# Side-chain replacements in a minibinder for holo-[acyl-carrier-protein] synthase

The target was holo-[acyl-carrier-protein] synthase from Rickettsia bellii.

Target sequence: MIIGVGTDIVQIPRIEKIIKLYPEIFPKRILNTEELKKFALLKKESHVTFLAKRFAAKEAISKAFGVGIGRGINFKDITLLNDELGKPIVKIDSLYTQKLPPFNIHLSLSDDYPICVAFVVVEKIIL

Starting binder: MAIDRFLSFLENNPDATEDEKLERIRELEEEADDNPAEIGYLILAVMAEPREKAIEILRRYLQ

Predicted structure:
Amino acid sequence: MIIGVGTDIVQIPRIEKIIKLYPEIFPKRILNTEELKKFALLKKESHVTFLAKRFAAKEAISKAFGVGIGRGINFKDITLLNDELGKPIVKIDSLYTQKLPPFNIHLSLSDDYPICVAFVVVEKIIL
Amino acid sequence: MAIDRFLSFLENNPDATEDEKLERIRELEEEADDNPAEIGYLILAVMAEPREKAIEILRRYLQ
Repeated sequence: MIIGVGTDIVQIPRIEKIIKLYPEIFPKRILNTEELKKFALLKKESHVTFLAKRFAAKEAISKAFGVGIGRGINFKDITLLNDELGKPIVKIDSLYTQKLPPFNIHLSLSDDYPICVAFVVVEKIIL
Repeated sequence: MAIDRFLSFLENNPDATEDEKLERIRELEEEADDNPAEIGYLILAVMAEPREKAIEILRRYLQ
């Protein structure tokens, strides 16, 4: 059973401008420790798309749960990683979601400069 | 606190552009005694759409 859907559209040049102004503060606000380790290993020219994808994905995830960022789900509560095939893997551990029945998060990302789009479906796991 | 000053700016300037908001954050950052965590919240507020969500984010931080 689908319990929520969320979408977010990010203008990549907007992320470029903010990173230029706040190259340390902005990533540290969006990314948790695991993601910051991967971010630090990236070539500088890959920083913008890495951040744009995670900003869009985390906004879309919070919308899919119906609460938005800052109401029990924060940016750092969400981890976006990739498996061996490059497929995105989403993990969330927040005060809000710890109280929910088991769920699956399905994430689709697409970026074609200047736009990054995230689409999220959250479904209840039926046992 | 920088968040109080920025919240006043948003409330008094409903037509402010993103560039004007970012410039205001730079001014607040330069005024000393800034907490990097506060600046991070201001940046998130600028990224929020619509403007009402920005005000909501900042007010929750002050609570």

Every structure and binding effect described here was computed, not measured.

## P36V/G40Y/E56D

The modelled interaction got weaker with P36V/G40Y/E56D, so the starting design remained the running best. On binder helix 3, P36 had grazed target I25, and G40 had grazed target I25 and R29. On helix 4, E56 had formed a salt bridge with target R71. The mutant could not be placed reliably. A tyrosine may not have fitted where glycine sat, though its effect was not isolated.

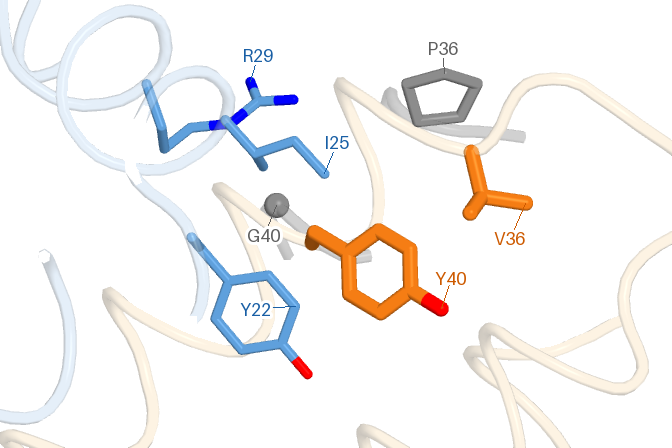
G40Y and P36V laid onto the earlier pose near target Y22, I25 and R29, with old side chains gray, new ones orange and target residues blue. In every panel, a dashed line is a polar contact in that particular model; a bond that most other predictions lack is treated as absent in the text.

## M47L

M47L alone brought a predicted gain and became the running best. The methionine, on binder helix 3, had rested against target R14, I18 and F55, with a backbone hydrogen bond to R14. Leucine gave up the R14 contacts, kept I18 and F55, and added target F26. Its branched, less flexible side chain probably suited this hydrophobic patch better. Elsewhere, binder E29 gained a hydrogen bond to target Y22, while binder I43 lost touch with target I25.

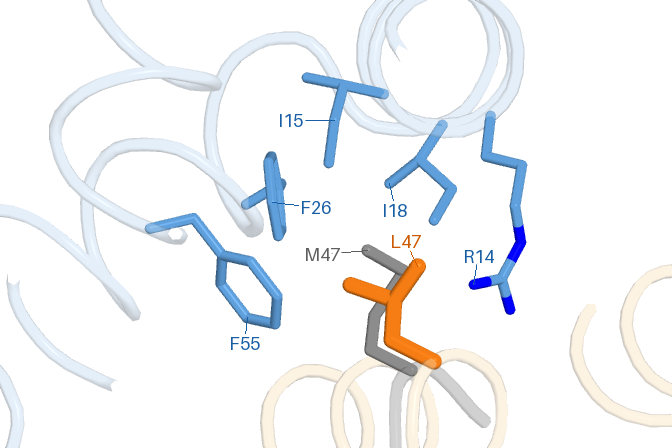
M47L among target R14, I15, I18, F26 and F55.

## E18P/L22F/L47H

Computed binding fell sharply for E18P/L22F/L47H, and the mutant was dropped. On binder helix 2, E18 had made salt bridges with target R14 and K17, and L22 had leaned on target K17 and L21. No dependable model of the new complex emerged. Proline removed a charge partner for the target and histidine put a polar ring in the hydrophobic spot held by binder L47, so either could have hurt.

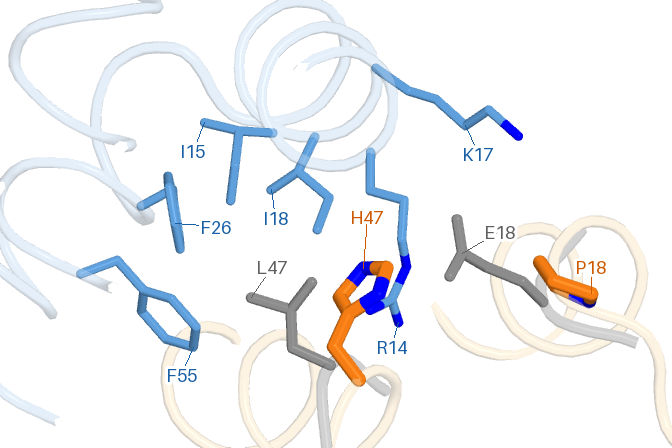
L47H and E18P laid onto the earlier pose beside target R14, K17, I18, F26 and F55.

## E29R/I43Y/L47V

The calculation strongly disfavored E29R/I43Y/L47V. In the running best, binder E29 hydrogen-bonded to target Y22, and binder I43 sat against target I18, Y22 and F26, one helical turn from binder L47. The mutant's position on the target was uncertain. Enlarging one of these hydrophobic neighbors while shrinking the other may have spoiled their joint fit.

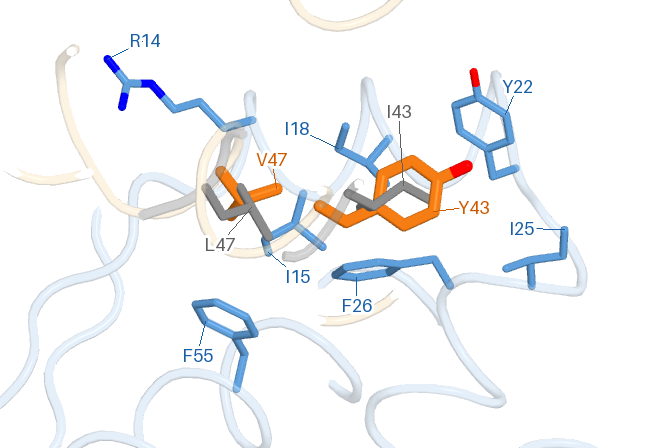
L47V and I43Y with target I18, Y22, F26 and F55.

## I39M/E49Y/K53R

I39M/E49Y/K53R gave a large predicted loss and was set aside. Binder I39, on helix 3, had lain against target Y22 and I25. Binder E49, in a loop, had only brushed target R14, as binder K53 on helix 4 had target E59. The loss of isoleucine's packing was a plausible cause, but there was no trustworthy bound structure to confirm it.

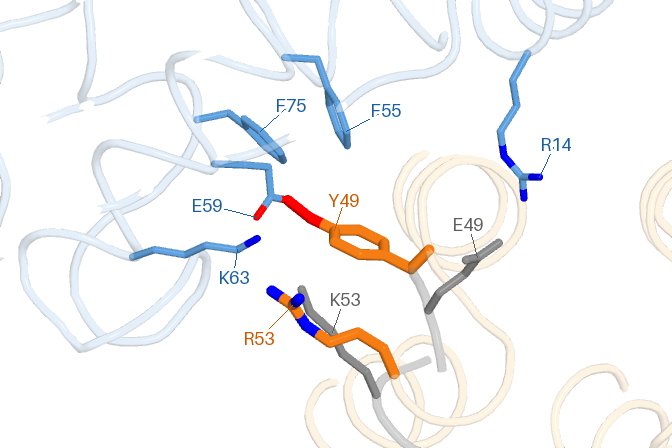
E49Y and K53R near target R14, F55, E59 and K63.

## I43Y/L44F/V46Y

Predicted affinity was far lower with I43Y/L44F/V46Y, leaving the running best unchanged. All three replacements put aromatic rings on binder helix 3. There, I43 had met target I18, Y22 and F26, L44 had met target R29 and F75, and V46 had made a backbone hydrogen bond to target R14. The mutant found no convincing placement, perhaps because so much bulk kept the helix from seating.

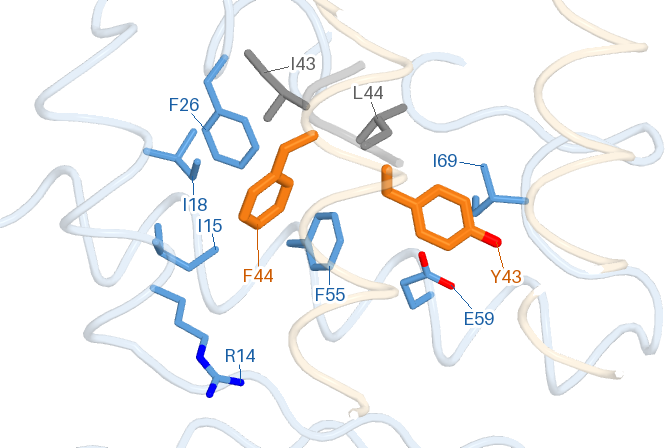
L44F and I43Y alongside target I18, F26, F55 and E59.

## R26A/E29K/Y41F/L44V

Computed binding stayed about level with R26A/E29K/Y41F/L44V, which was not carried forward. Binder A26 made a backbone hydrogen bond to target Y22, which the arginine had only grazed. Binder K29 traded the glutamate's hydrogen bond for packing against target Y22 and I25. Binder F41, lacking a hydroxyl, still touched target R29 but no longer hydrogen-bonded to it, and binder V44 kept the leucine's partners.

Other contacts came and went, including the loss of the salt bridge from binder E56 to target R71. The changes may simply have cancelled.

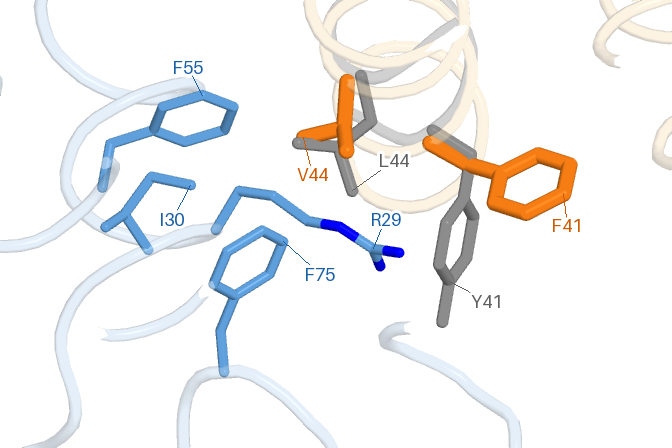
L44V and Y41F beside target R29, I30, F55 and F75.

## E18R/I43L/L47V/E56K

With E18R/I43L/L47V/E56K, the modelled interaction got much weaker, and the running best stood. Binder E18 had paired with target R14 and K17, and binder E56 with target R71, so reversing both charges probably turned attraction into repulsion. The replacements at binder 43 and 47 also reshaped the surface facing target I18 and F26. The complex was too uncertain to show the new contacts.

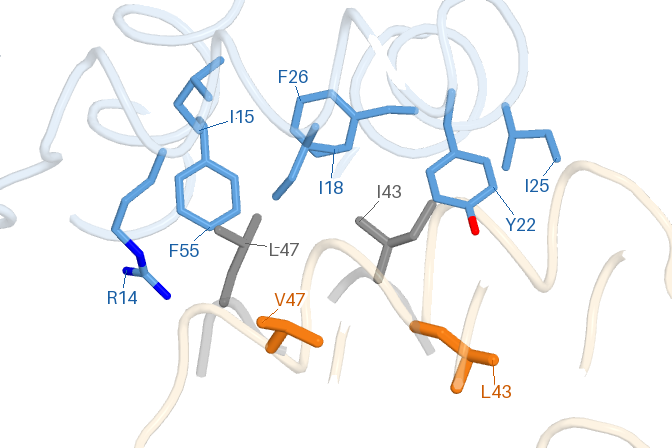
L47V and I43L laid onto the earlier pose among target I18, Y22, F26 and F55.

## R5E/L47I/R60E

R5E/L47I/R60E was disfavored by the calculation and discarded. Binder I47 kept the leucine's partners and added contact with target R14, while position 5 on helix 1 had no lasting contact either way. On binder helix 4, R60 had hydrogen-bonded to the backbone of target G70 and lain against G70 and R71. Glutamate kept only the packing with G70. That lost bond or isoleucine's different branching could have been responsible.

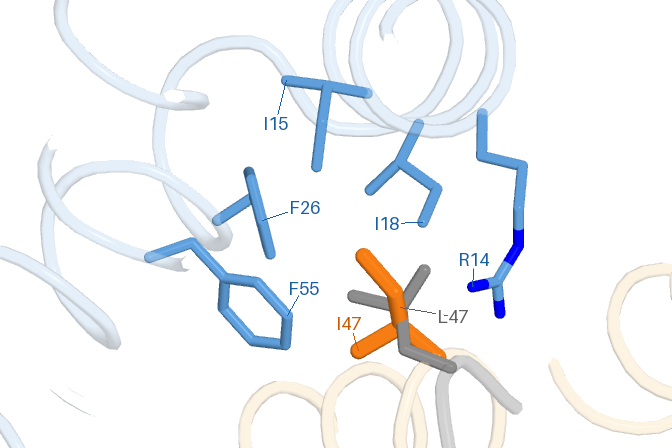
L47I among target R14, I15, I18, F26 and F55.

## I25L/R26A/E29K/L44V

Computed binding went up with I25L/R26A/E29K/L44V, making it the running best. On binder helix 2, L25 settled against target L21 and Y22, where isoleucine had only skimmed Y22, and A26 met target L21. Binder K29 lay along both target residues and hydrogen-bonded to the backbone of L21, replacing the glutamate's bond to Y22. Binder V44 still reached target R29 and F75.

Three of these replacements had appeared in the neutral R26A/E29K/Y41F/L44V mutant. The difference therefore pointed to adding binder L25, keeping binder Y41, or both.

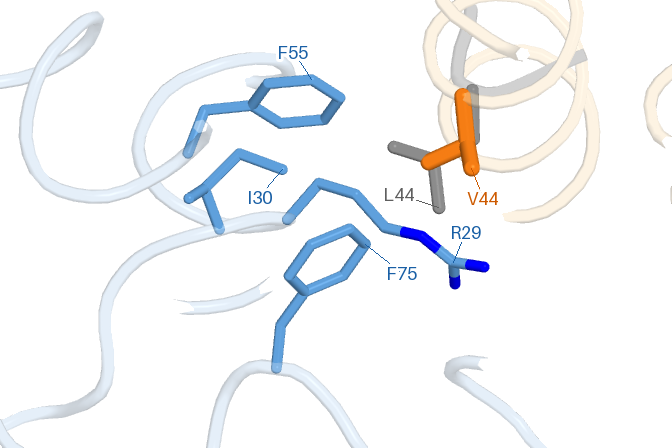
L44V next to target R29, I30, F55 and F75.

## E23Q/A45L/A48K

The calculation favored E23Q/A45L/A48K, and all three replacements were kept. On binder helix 3, A48 had made no lasting contact, whereas lysine reached target F55 and formed a salt bridge with target E59, despite the like charge of target K63 nearby. Binder Q23 only brushed target L21, and L45 had no stable partner. The new charge pair was the likeliest contributor, although contacts along binder helix 2 also rearranged.

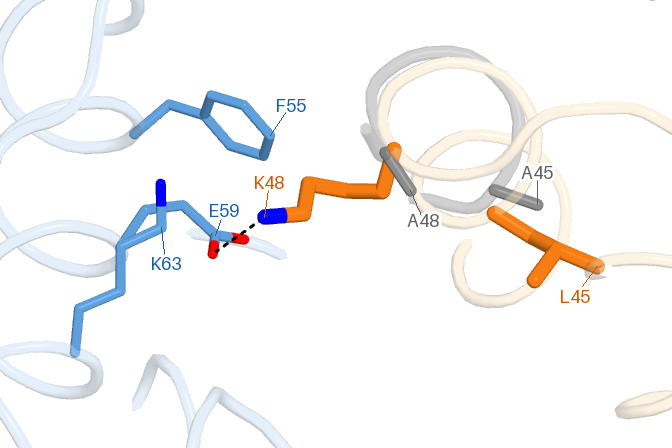
A48K and A45L with target F55, E59 and K63.

## D4E/E20D/K29Q

A large predicted loss followed D4E/E20D/K29Q, so none of it was kept. Binder K29 had spanned target Y22 and I25, but the shorter glutamine reached only I25. Binder L47 also lost its packing against target R14. Binder positions 4 and 20 had no regular target contact before or after. This cast suspicion on K29Q, though such modest contact changes did not fully explain the size of the drop.

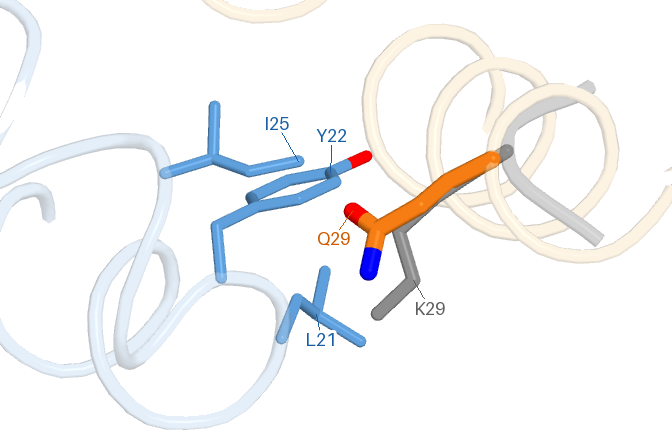
K29Q beside target L21, Y22 and I25.

## R5K/D34A/V46I

Predicted affinity was higher for R5K/D34A/V46I, which took over as the running best. Binder positions 5, on helix 1, and 34, in a loop, stayed out of the interface, and I46 grazed target R14 just as valine had. The new contacts appeared elsewhere: binder L25 met target Y22, binder K29 hydrogen-bonded to the backbone of target L21, and binder L47 reached target I15. The effect was presumably indirect, perhaps a small shift in how the helices sat.

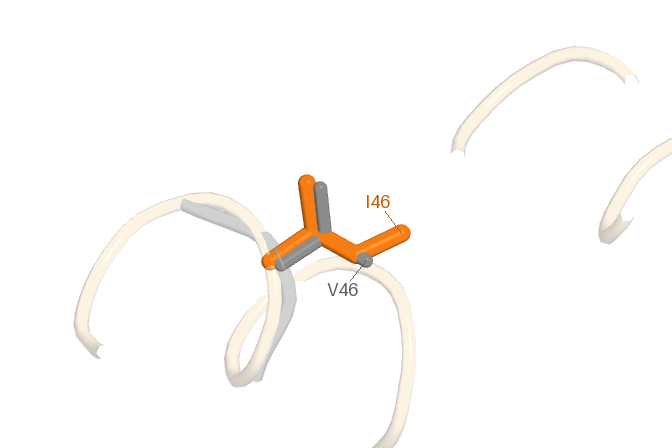
V46I, with no target residue close enough to be drawn.

## E18D/L25I/I39V/V44L

E18D/L25I/I39V/V44L sent computed binding steeply down and was rejected. Binder D18 kept the salt bridge to target R14 but lost the glutamate's packing, while binder I25 and V39 retained their predecessors' partners. Binder L44 added target F26, I30 and F55 to the valine's R29 and F75. Meanwhile, binder K29 lost its hydrogen bond and binder P36 parted from target I25.

The larger leucine may have nudged the binder out of place while the shorter side chains at 18 and 39 fitted more loosely. Wider contact at one position did not guarantee a predicted gain.

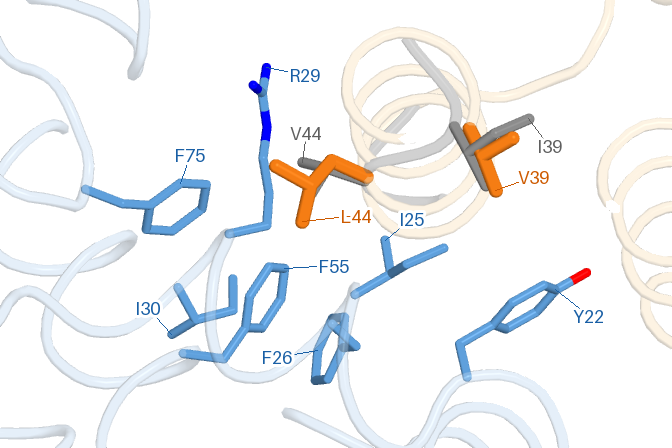
V44L and I39V with target Y22, I25, F26, R29, F55 and F75.

## S8A

S8A made no appreciable difference to predicted affinity, and the running best kept its serine. Neither side chain at this position on binder helix 1 engaged the target. Alanine generally suits helices, but that brought no evident benefit here.

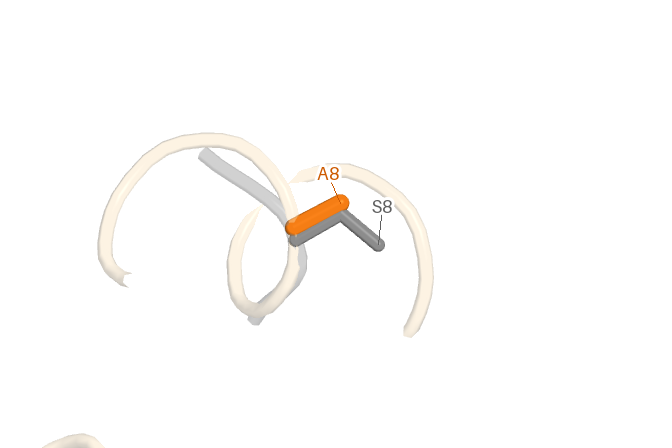
S8A, with no target residue near enough to appear.

## L25M/V44D/K48Y

The modelled interaction became far weaker with L25M/V44D/K48Y, and the mutant went no further. Binder L25 had touched target Y22, binder V44 had touched target R29 and F75, and binder K48 had paired with target E59. No reliable arrangement was found for the mutant. Tyrosine could not supply that salt bridge, and burying aspartate beside target F75 was probably costly even with an arginine nearby.

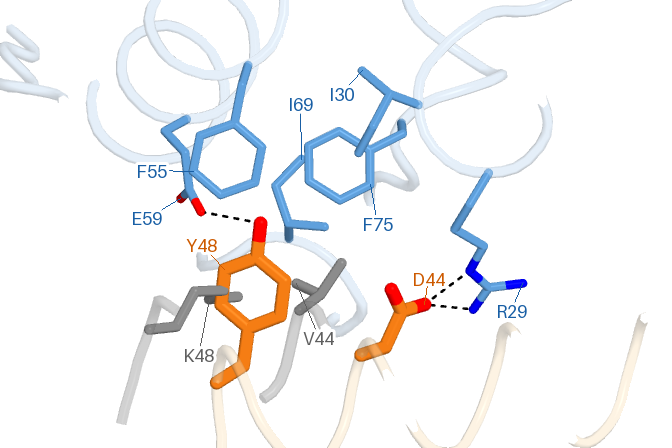
K48Y and V44D near target R29, F55, E59 and F75.

## K29E/L47M/K48A

K29E/L47M/K48A, which restored three starting residues, was heavily disfavored by the calculation and was not adopted. Binder E29 still lay against target Y22 and I25 but could not donate lysine's hydrogen bond to the backbone of target L21. Binder M47 lost target I15, and binder A48 lost the salt bridge with target E59. Each loss was consistent with the earlier predicted gains, though their shares could not be separated.

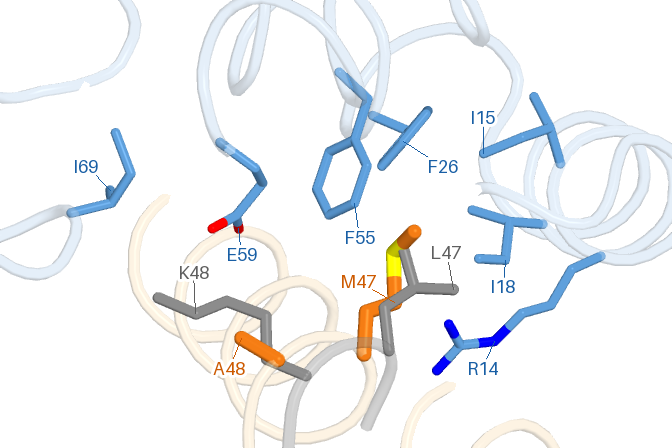
L47M and K48A among target I15, I18, F26, F55 and E59.

## I55V

Computed binding was essentially unchanged by I55V, so the isoleucine stayed. This position on binder helix 4 had no persistent target contact with either residue, and the binder appeared to tolerate the slightly smaller side chain.

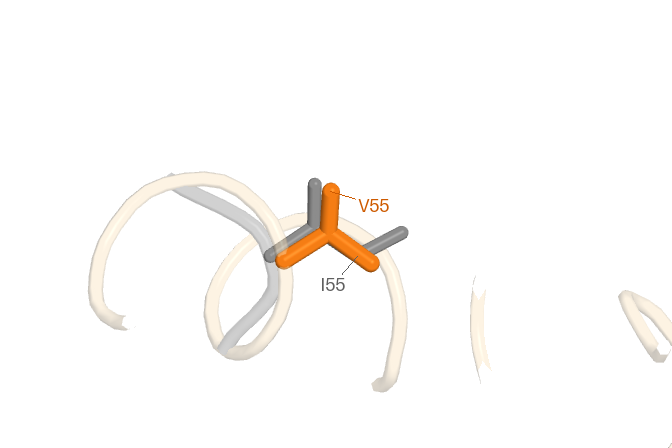
I55V, with no target residue within drawing range.

## I39S/L47T/K48F

I39S/L47T/K48F produced a large predicted loss and did not displace the running best. Binder I39 had covered target Y22 and I25, and binder L47 had nestled among target R14, I15, I18, F26 and F55. Small polar side chains probably covered those surfaces poorly, and phenylalanine removed the charge that had paired with target E59. The mutant's placement was too doubtful to check these ideas.

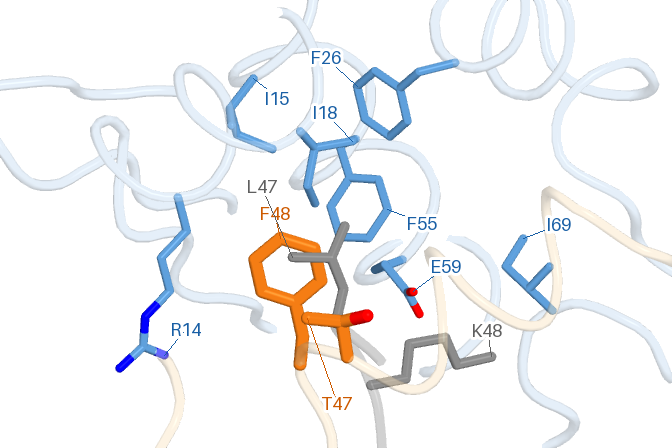
K48F and L47T beside target I15, I18, F26, F55 and E59.

## The best design and what the target wants

The best design overall carried R5K/E23Q/I25L/R26A/E29K/D34A/L44V/A45L/V46I/M47L/A48K. Its predicted affinity was far higher than that of the starting design, and its interface was modelled with confidence.

Final binder: MAIDKFLSFLENNPDATEDEKLQRLAELKEEADANPAEIGYLIVLILKEPREKAIEILRRYLQ

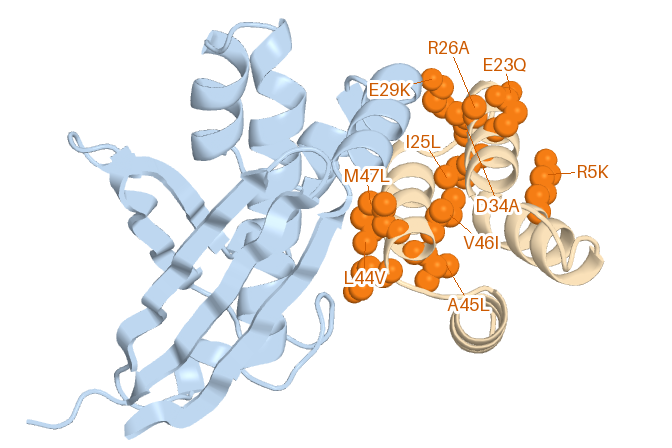
The whole final complex, with the target pale blue, the binder pale orange and side chains that differ from the start as orange spheres.

The predictions favored aliphatic side chains on binder helix 3, facing the target's hydrophobic patch around I18, Y22, I25, F26, F55 and F75. Leucine at binder position 47 had the clearest support, since it gave a predicted gain on its own. Isoleucines at 39 and 43 and valine at 44 completed that face, though the evidence for them came from combined replacements. On binder helix 2, the favored design used L22, L25 and a small A26 around target I18 and Y22.

Around this core, the calculation favored long, charged binder side chains: glutamate at 18 for target R14, lysine at 48 for target E59, and lysine at 29 to lie along target Y22 and reach the backbone of target L21. Binder D19 paired with target K17 but was never varied. Mutants that crowded helix 3 with new aromatic rings, put polar residues at 39, 44 or 47, or removed the charges at 18, 29 or 48 were all disfavored, so the predictions argued for avoiding such changes.